# Side chain by side chain: a nanobody against a Nitrospira DUF2513 protein

Our target was a DUF2513 domain-containing protein from Nitrospira, or possibly one domain of it: MTMSIAIDRAHIQRVLTALRERGTRCPLESIEGLCSDLTTDQIFLAVDYLTRKGQVCLTLDTDRNYWVQA

Our starting binder was this 118-residue nanobody: QWQLVESGGGLVQAGGSLRLSCTASGFTASDLADGWYRQTAGNEREWVAFIIVGGVTLYADSVKGRFTISRDNAKNTVYLQMNSLKPEDTAVYYCATLRPGENLELSWGQGTPVTVSS

Predicted starting complex, target first:
Amino acid sequence: MTMSIAIDRAHIQRVLTALRERGTRCPLESIEGLCSDLTTDQIFLAVDYLTRKGQVCLTLDTDRNYWVQA
Amino acid sequence: QWQLVESGGGLVQAGGSLRLSCTASGFTASDLADGWYRQTAGNEREWVAFIIVGGVTLYADSVKGRFTISRDNAKNTVYLQMNSLKPEDTAVYYCATLRPGENLELSWGQGTPVTVSS
């Protein structure tokens, strides 16, 4: 038996708005400071969704740091 | 219909290791967000680890350095390698997956119980 829960679209929009307001690339781990009202898993699922939809760009630099930019 | 099949749970002594597996069937998307949650009796499920787009791995602070999530796309399977297990890791472990092309939902299976004895 498979259970499911909906991911809140408001959390998705919250993360997108914060990244757009920043205007420059953001270390992935810094999003918690921008969206302190969201839990870590809510933020990362939002980033995954937005990246797959092409609304943000997730990149890895040569020092193995992840960056997100709207 | 697609399904998630969890396995690898059991009883282990503290300091031991287990490898949990989660195989998805009924869809072939190879780069889904997948992860593990766990739940103890009377508590909410807590996030343990995710592997998201691009292979980015993310861990709860309580498991960093001890747990490793990985994915084998050829087998449509996500693994959680749990090392240095502690009694507080005792829980039912749930595999979760996000399906971005349909509804914005995490789906998960029935869970696999893990008991870590002291």

The site centred on a target helix bearing D41, F44, L45, D48, Y49 and R52, flanked by strand residue Y66 and an N-terminal loop containing I5 and I7. The binder's CDR1 and CDR2 met the helix, while CDR3 ran along the loop. I'll number each chain sequentially, without an antibody scheme.

Every structure and binding outcome here was computed, and none was measured. Each round began from the running best, initially the starting design, and swaps were carried forward only where I say so.

## Round 1: I52F

Let's begin in CDR2, where the binder's I52 rested against target D48. In predicted binding, the I52F variant underperformed the running best. No reliable binding geometry emerged, so I can only suggest that a rigid ring fitted poorly against the helix.

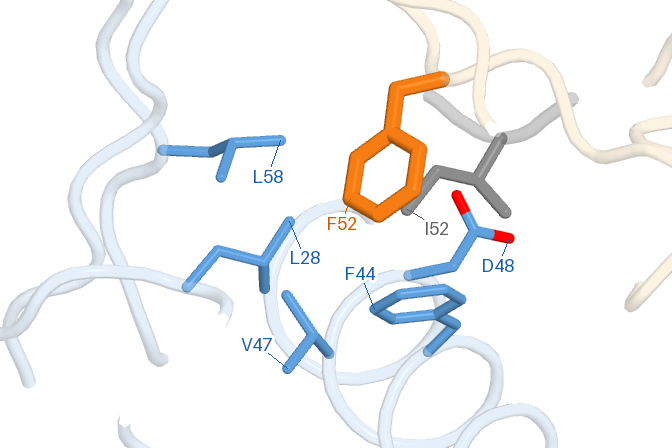
I52F near target F44, V47 and D48, with the old side chain gray, the new one orange and target residues blue. Each close-up shows one of several predicted models, with close polar atoms joined by dashes; a bond that most other predictions lack is treated as absent in the text.

## Round 2: L32D and V53W

L32D put a charge on a CDR1 residue that grazed target R52. V53W enlarged a CDR2 residue that touched target D48, T51 and R52 and made a backbone hydrogen bond to D48. The binder's modelled hold was neither tighter nor looser.

W53 kept that bond but packed only against R52, and D32 stayed peripheral. Elsewhere, binder Y37 and F50 gained packing on target D41 and F44, respectively. Perhaps gains and losses cancelled.

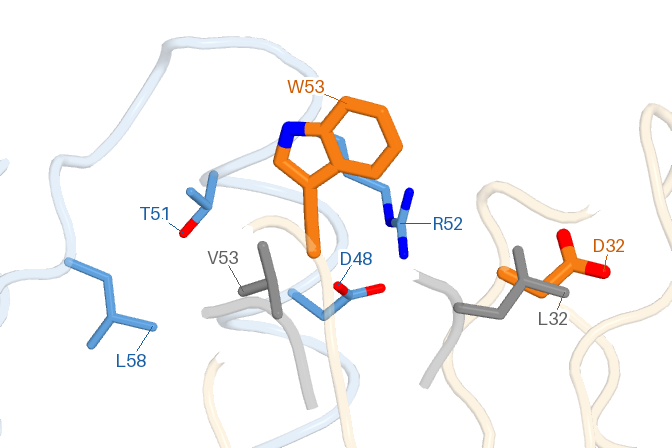
V53W and L32D with target D48, T51, R52 and L58.

## Round 3: A33R

In CDR1, the small A33 sat against target D48. With A33R on the binder, predicted affinity decreased relative to the running best. You might expect arginine to pair with that aspartate, but the variant could not be placed with confidence. There may have been too little room.

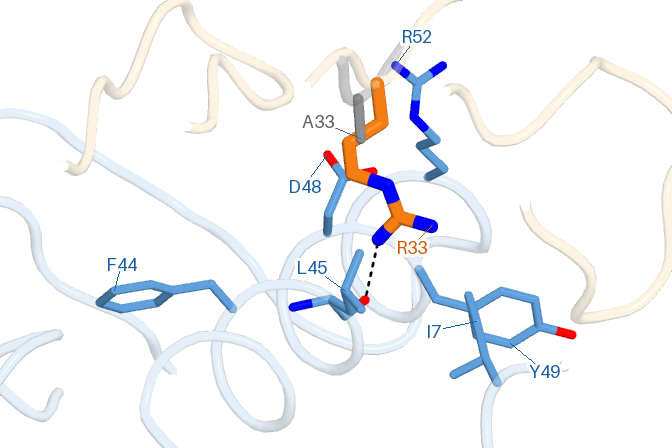
A33R among target L45, D48, Y49 and R52.

## Round 4: D31Y

Nearby, binder D31 made a backbone hydrogen bond to target R52. The D31Y variant's computed binding fell short of the running best, and its placement was uncertain. A backbone bond doesn't explain that, though losing a negative charge near the arginine might.

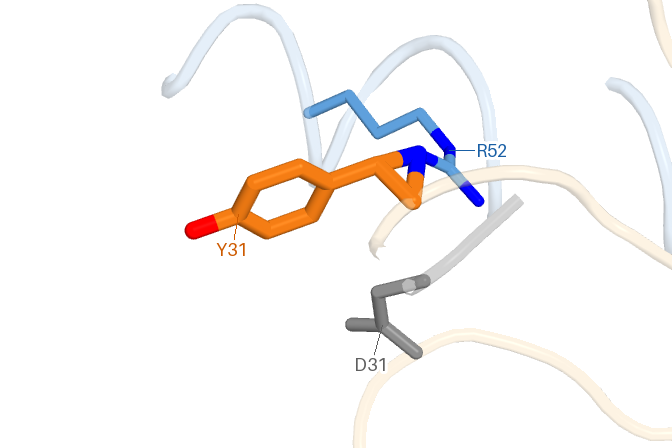
D31Y beside target R52.

## Round 5: I52V and V56F

Back in CDR2, I52V trimmed the side chain touching target D48, while V56F enlarged the one touching target Y66. The predicted hold was probably looser. With no dependable structure and both swaps made together, I can't assign the effect to either.

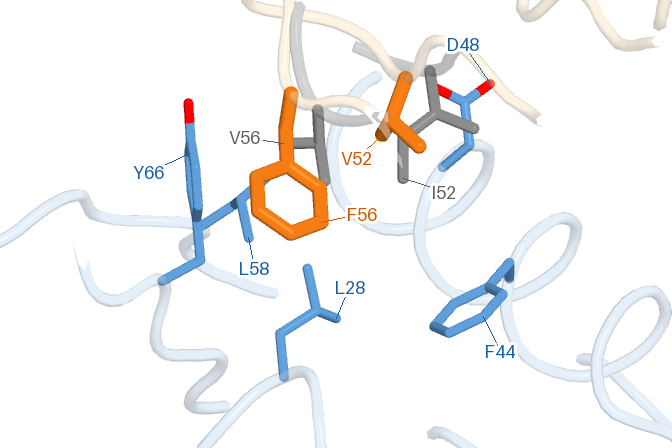
V56F and I52V with target F44, D48 and Y66.

## Round 6: D31A and E105W

D31A removed the charge from the CDR1 residue whose backbone bonded to target R52. E105W put a large ring in CDR3, where glutamate had lain against target S4 and A6. Computed affinity dropped below the running best, with no clear docking arrangement. Either lost charge or added bulk could have been responsible.

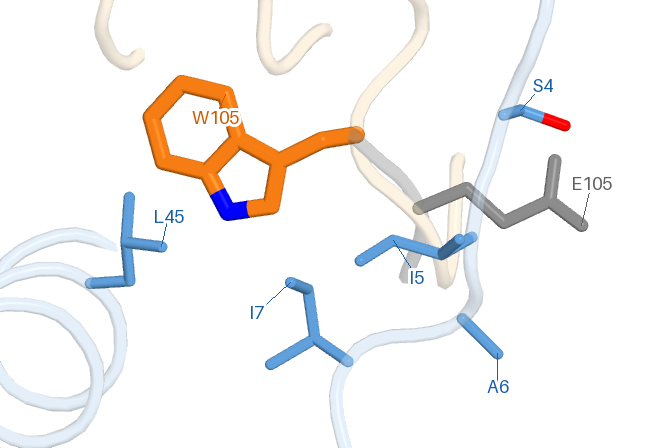
E105W, laid onto the earlier design's pose, near target S4, I5 and A6.

## Round 7: I52Y

Here tyrosine replaced the binder's I52, the neighbour of target D48. The I52Y variant was predicted to underperform the running best, and its orientation was unresolved. As with phenylalanine, the ring may have crowded the helix, and a hydroxyl offered no evident rescue.

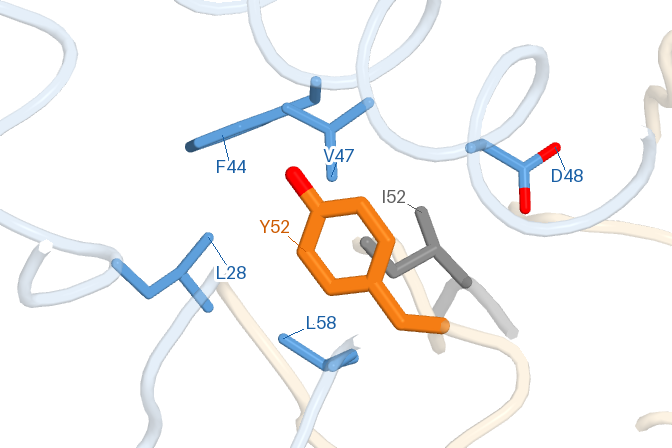
I52Y near target F44, V47 and D48.

## Round 8: L106T

In CDR3, L106 paired backbones with target I5 and nestled against target I7 and L45. The swap was L106T, and the modelled hold became looser. No trustworthy complex came out, but a shorter, more polar threonine would plausibly cover that greasy patch less well.

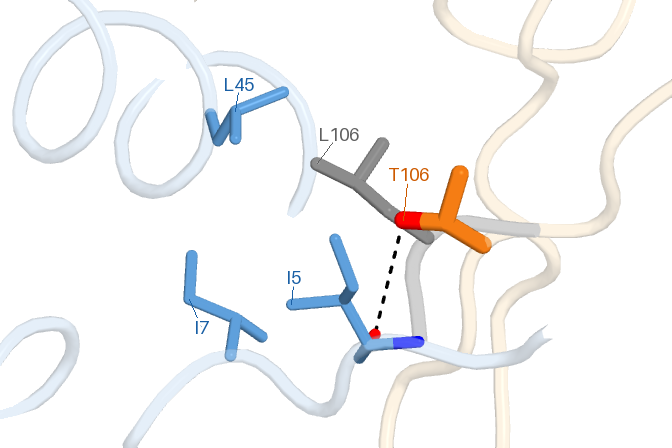
L106T with target I5, I7 and L45.

## Round 9: V53Q

Recall that binder V53 lay against target D48, T51 and R52. With V53Q, expected affinity decreased relative to the running best, and the new contacts were uncertain. Tryptophan had been tolerated here alongside L32D, so I suspect glutamine's polarity or flexibility more than its size.

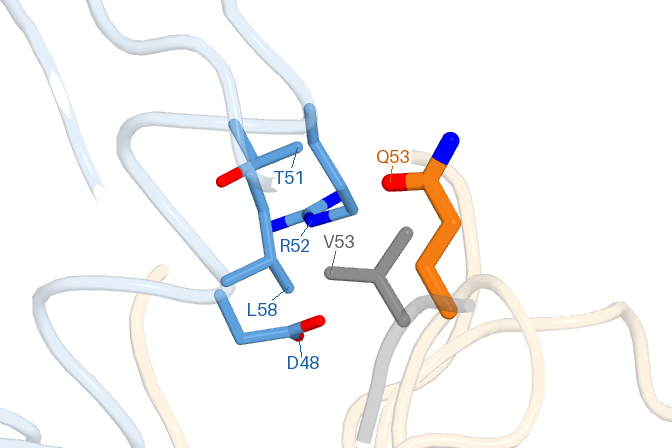
V53Q beside target D48, T51 and R52.

## Round 10: I52H and V53Y

I52H and V53Y put rings on adjacent CDR2 positions, both of which had touched target D48. In predicted binding, this variant probably underperformed the running best. It had no convincing placement. Histidine might have shared the difficulty of the other rings at binder position 52, but neither swap was isolated.

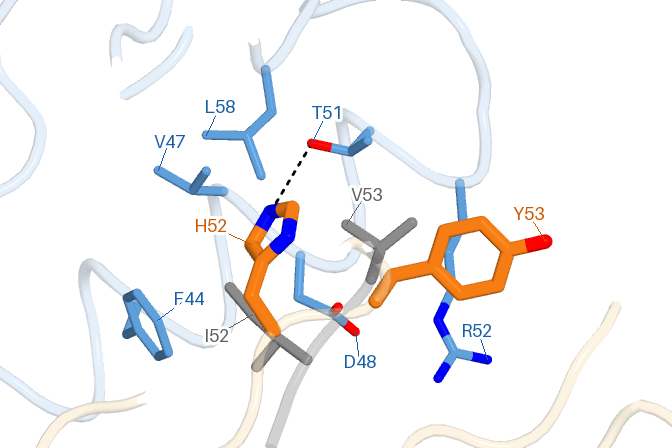
V53Y and I52H with target F44, D48, T51 and R52.

## Round 11: I52V and V56I

I52V took a carbon from the binder residue facing target D48, and V56I added one to the residue facing target Y66. The computed effect was a looser hold. Without a reliable structure, the cause stayed open, although I52V was also present in round 5's probable decline.

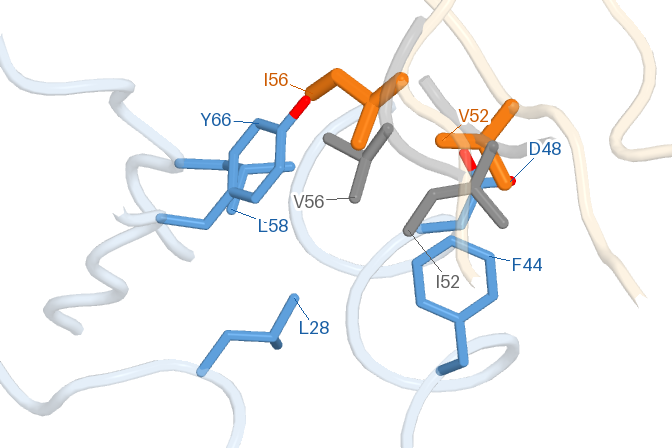
V56I and I52V near target F44, D48 and Y66.

## Round 12: A33E

A33E placed an acid where the binder's alanine had touched target D48. Predicted affinity fell relative to the running best, leaving no well-defined complex. Charge repulsion is tempting, but arginine had also fared worse, so limited space is the simpler inference.

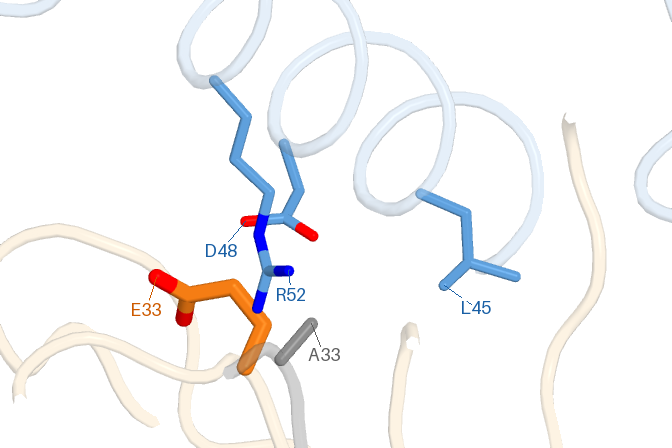
A33E with target L45, D48 and R52.

## Round 13: I52K and L106T

I52K brought a positive charge to the binder position beside target D48, while L106T shortened the leucine lying on target I7 and L45. This variant's modelled binding paralleled the running best.

The binder, however, sat differently. K52 formed a salt bridge with target E29 and leaned on target Y66, while T106 only brushed target R52. Since L106T alone had fared worse, lysine may have compensated by supporting another binding arrangement.

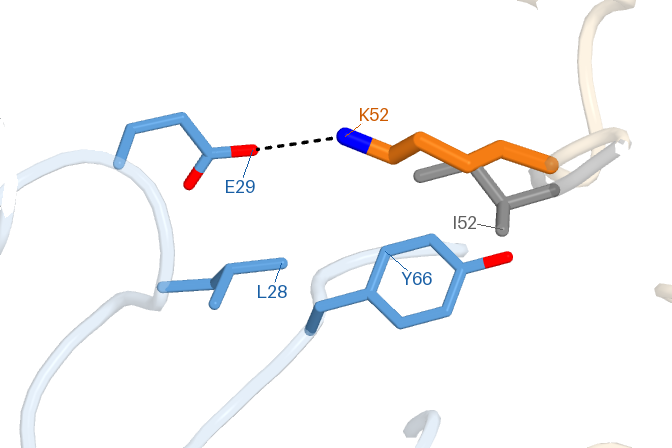
I52K near target L28, E29 and Y66, with the old binder laid onto the new pose.

## Round 14: L32Y and G54L

L32Y changed the CDR1 residue that skimmed target R52, and G54L gave a side chain to a CDR2 glycine that scarcely reached target Y66. The predicted hold became far tighter, and both swaps entered the running best.

L54 packed against target L58, T59 and Y66, with a backbone hydrogen bond to Y66, and Y32 made a backbone hydrogen bond to target R52. The binder shifted, bringing its I52 and V56 onto target F44. At target D41, binder W47 gained a hydrogen bond, while Y37 lost its bond and F50 its packing. Binder L104 also lost its backbone pairing with target I7.

Leucine plausibly buried a hydrophobic surface that glycine had left open, but the credit belongs to the pair.

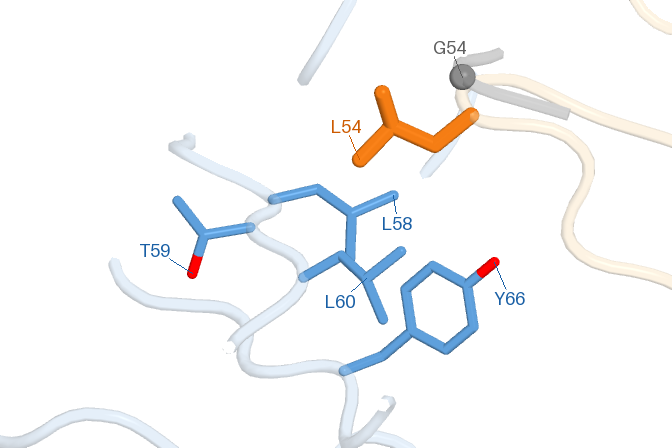
G54L with target L58, T59, L60 and Y66.

## Round 15: F50L

In the new running best, CDR2's F50 rested on target L45. With F50L, computed affinity increased, and the swap was carried forward.

L50 reached both F44 and L45 on the target. Binder A33 gained packing on target D48, while Y37 met target I5 and recovered its hydrogen bond to D41. In exchange, the binder lost the new Y32 and W47 bonds and I52's contact with target F44. A smaller, more adaptable hydrophobe probably settled better against the helix.

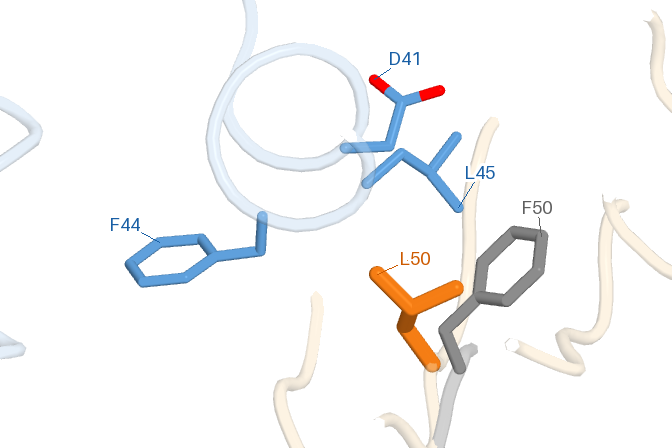
F50L beside target D41, F44 and L45.

## Round 16: P100D

Over in CDR3, P100 had made no consistent contact with the target. The P100D variant's predicted binding outperformed the running best, and the swap was kept.

D100 formed salt bridges with target R9 and K53, and both hydrogen-bonded to and packed against target Y49. Binder Y32 regained its backbone bond to target R52. The carboxylate likely complemented this positive patch, though removing proline may also have freed the loop.

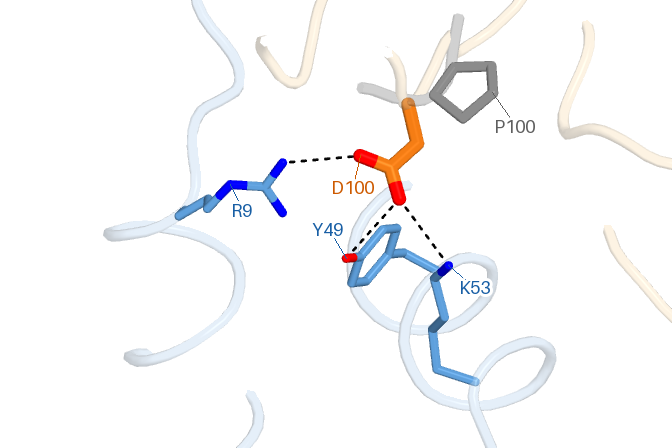
P100D with target R9, Y49 and K53.

## The resulting design: L32Y, F50L, G54L and P100D

The overall best carried these four swaps and ranked far above the start in predicted binding, with a confidently modelled interface.

Here is its sequence: QWQLVESGGGLVQAGGSLRLSCTASGFTASDYADGWYRQTAGNEREWVALIIVLGVTLYADSVKGRFTISRDNAKNTVYLQMNSLKPEDTAVYYCATLRDGENLELSWGQGTPVTVSS

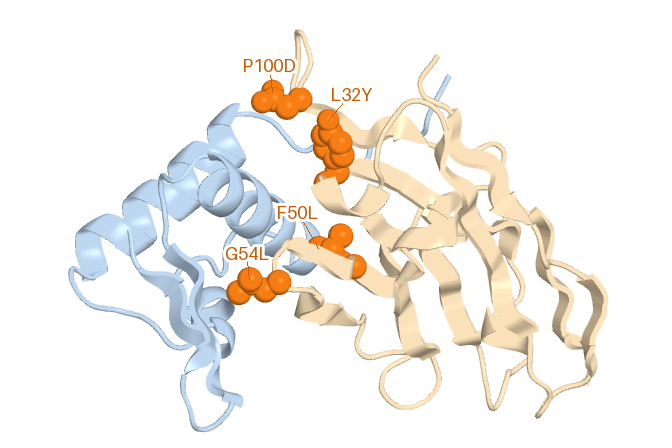
The whole final complex, with the target pale blue, the binder pale orange and side chains that differ from the start as orange spheres.

## What this target wants from a binder

So what should you take home? The predictions favored aliphatic side chains across CDR2: leucine at binder position 50 against target F44 and L45, isoleucine at 52 and valine at 53 along the helix, and leucine at 54 against target L58 and Y66. That leucine was tested only together with tyrosine at 32. They also favored an acid at binder position 100, facing target R9, Y49 and K53.

Around that core, the CDR1 backbone bonded to target D48 and R52, framework Y37 and W47 met target D41, and binder L104, L106 and W108 supplied hydrophobic cover for the target's N-terminal stretch.

As single swaps on the binder, the predictions disfavored aromatic rings at 52, long charged residues in place of A33, tyrosine at 31, glutamine at 53 and threonine at 106. They favored keeping side chains compact against the middle of the helix, and adding hydrophobic bulk or complementary charge at its flanks.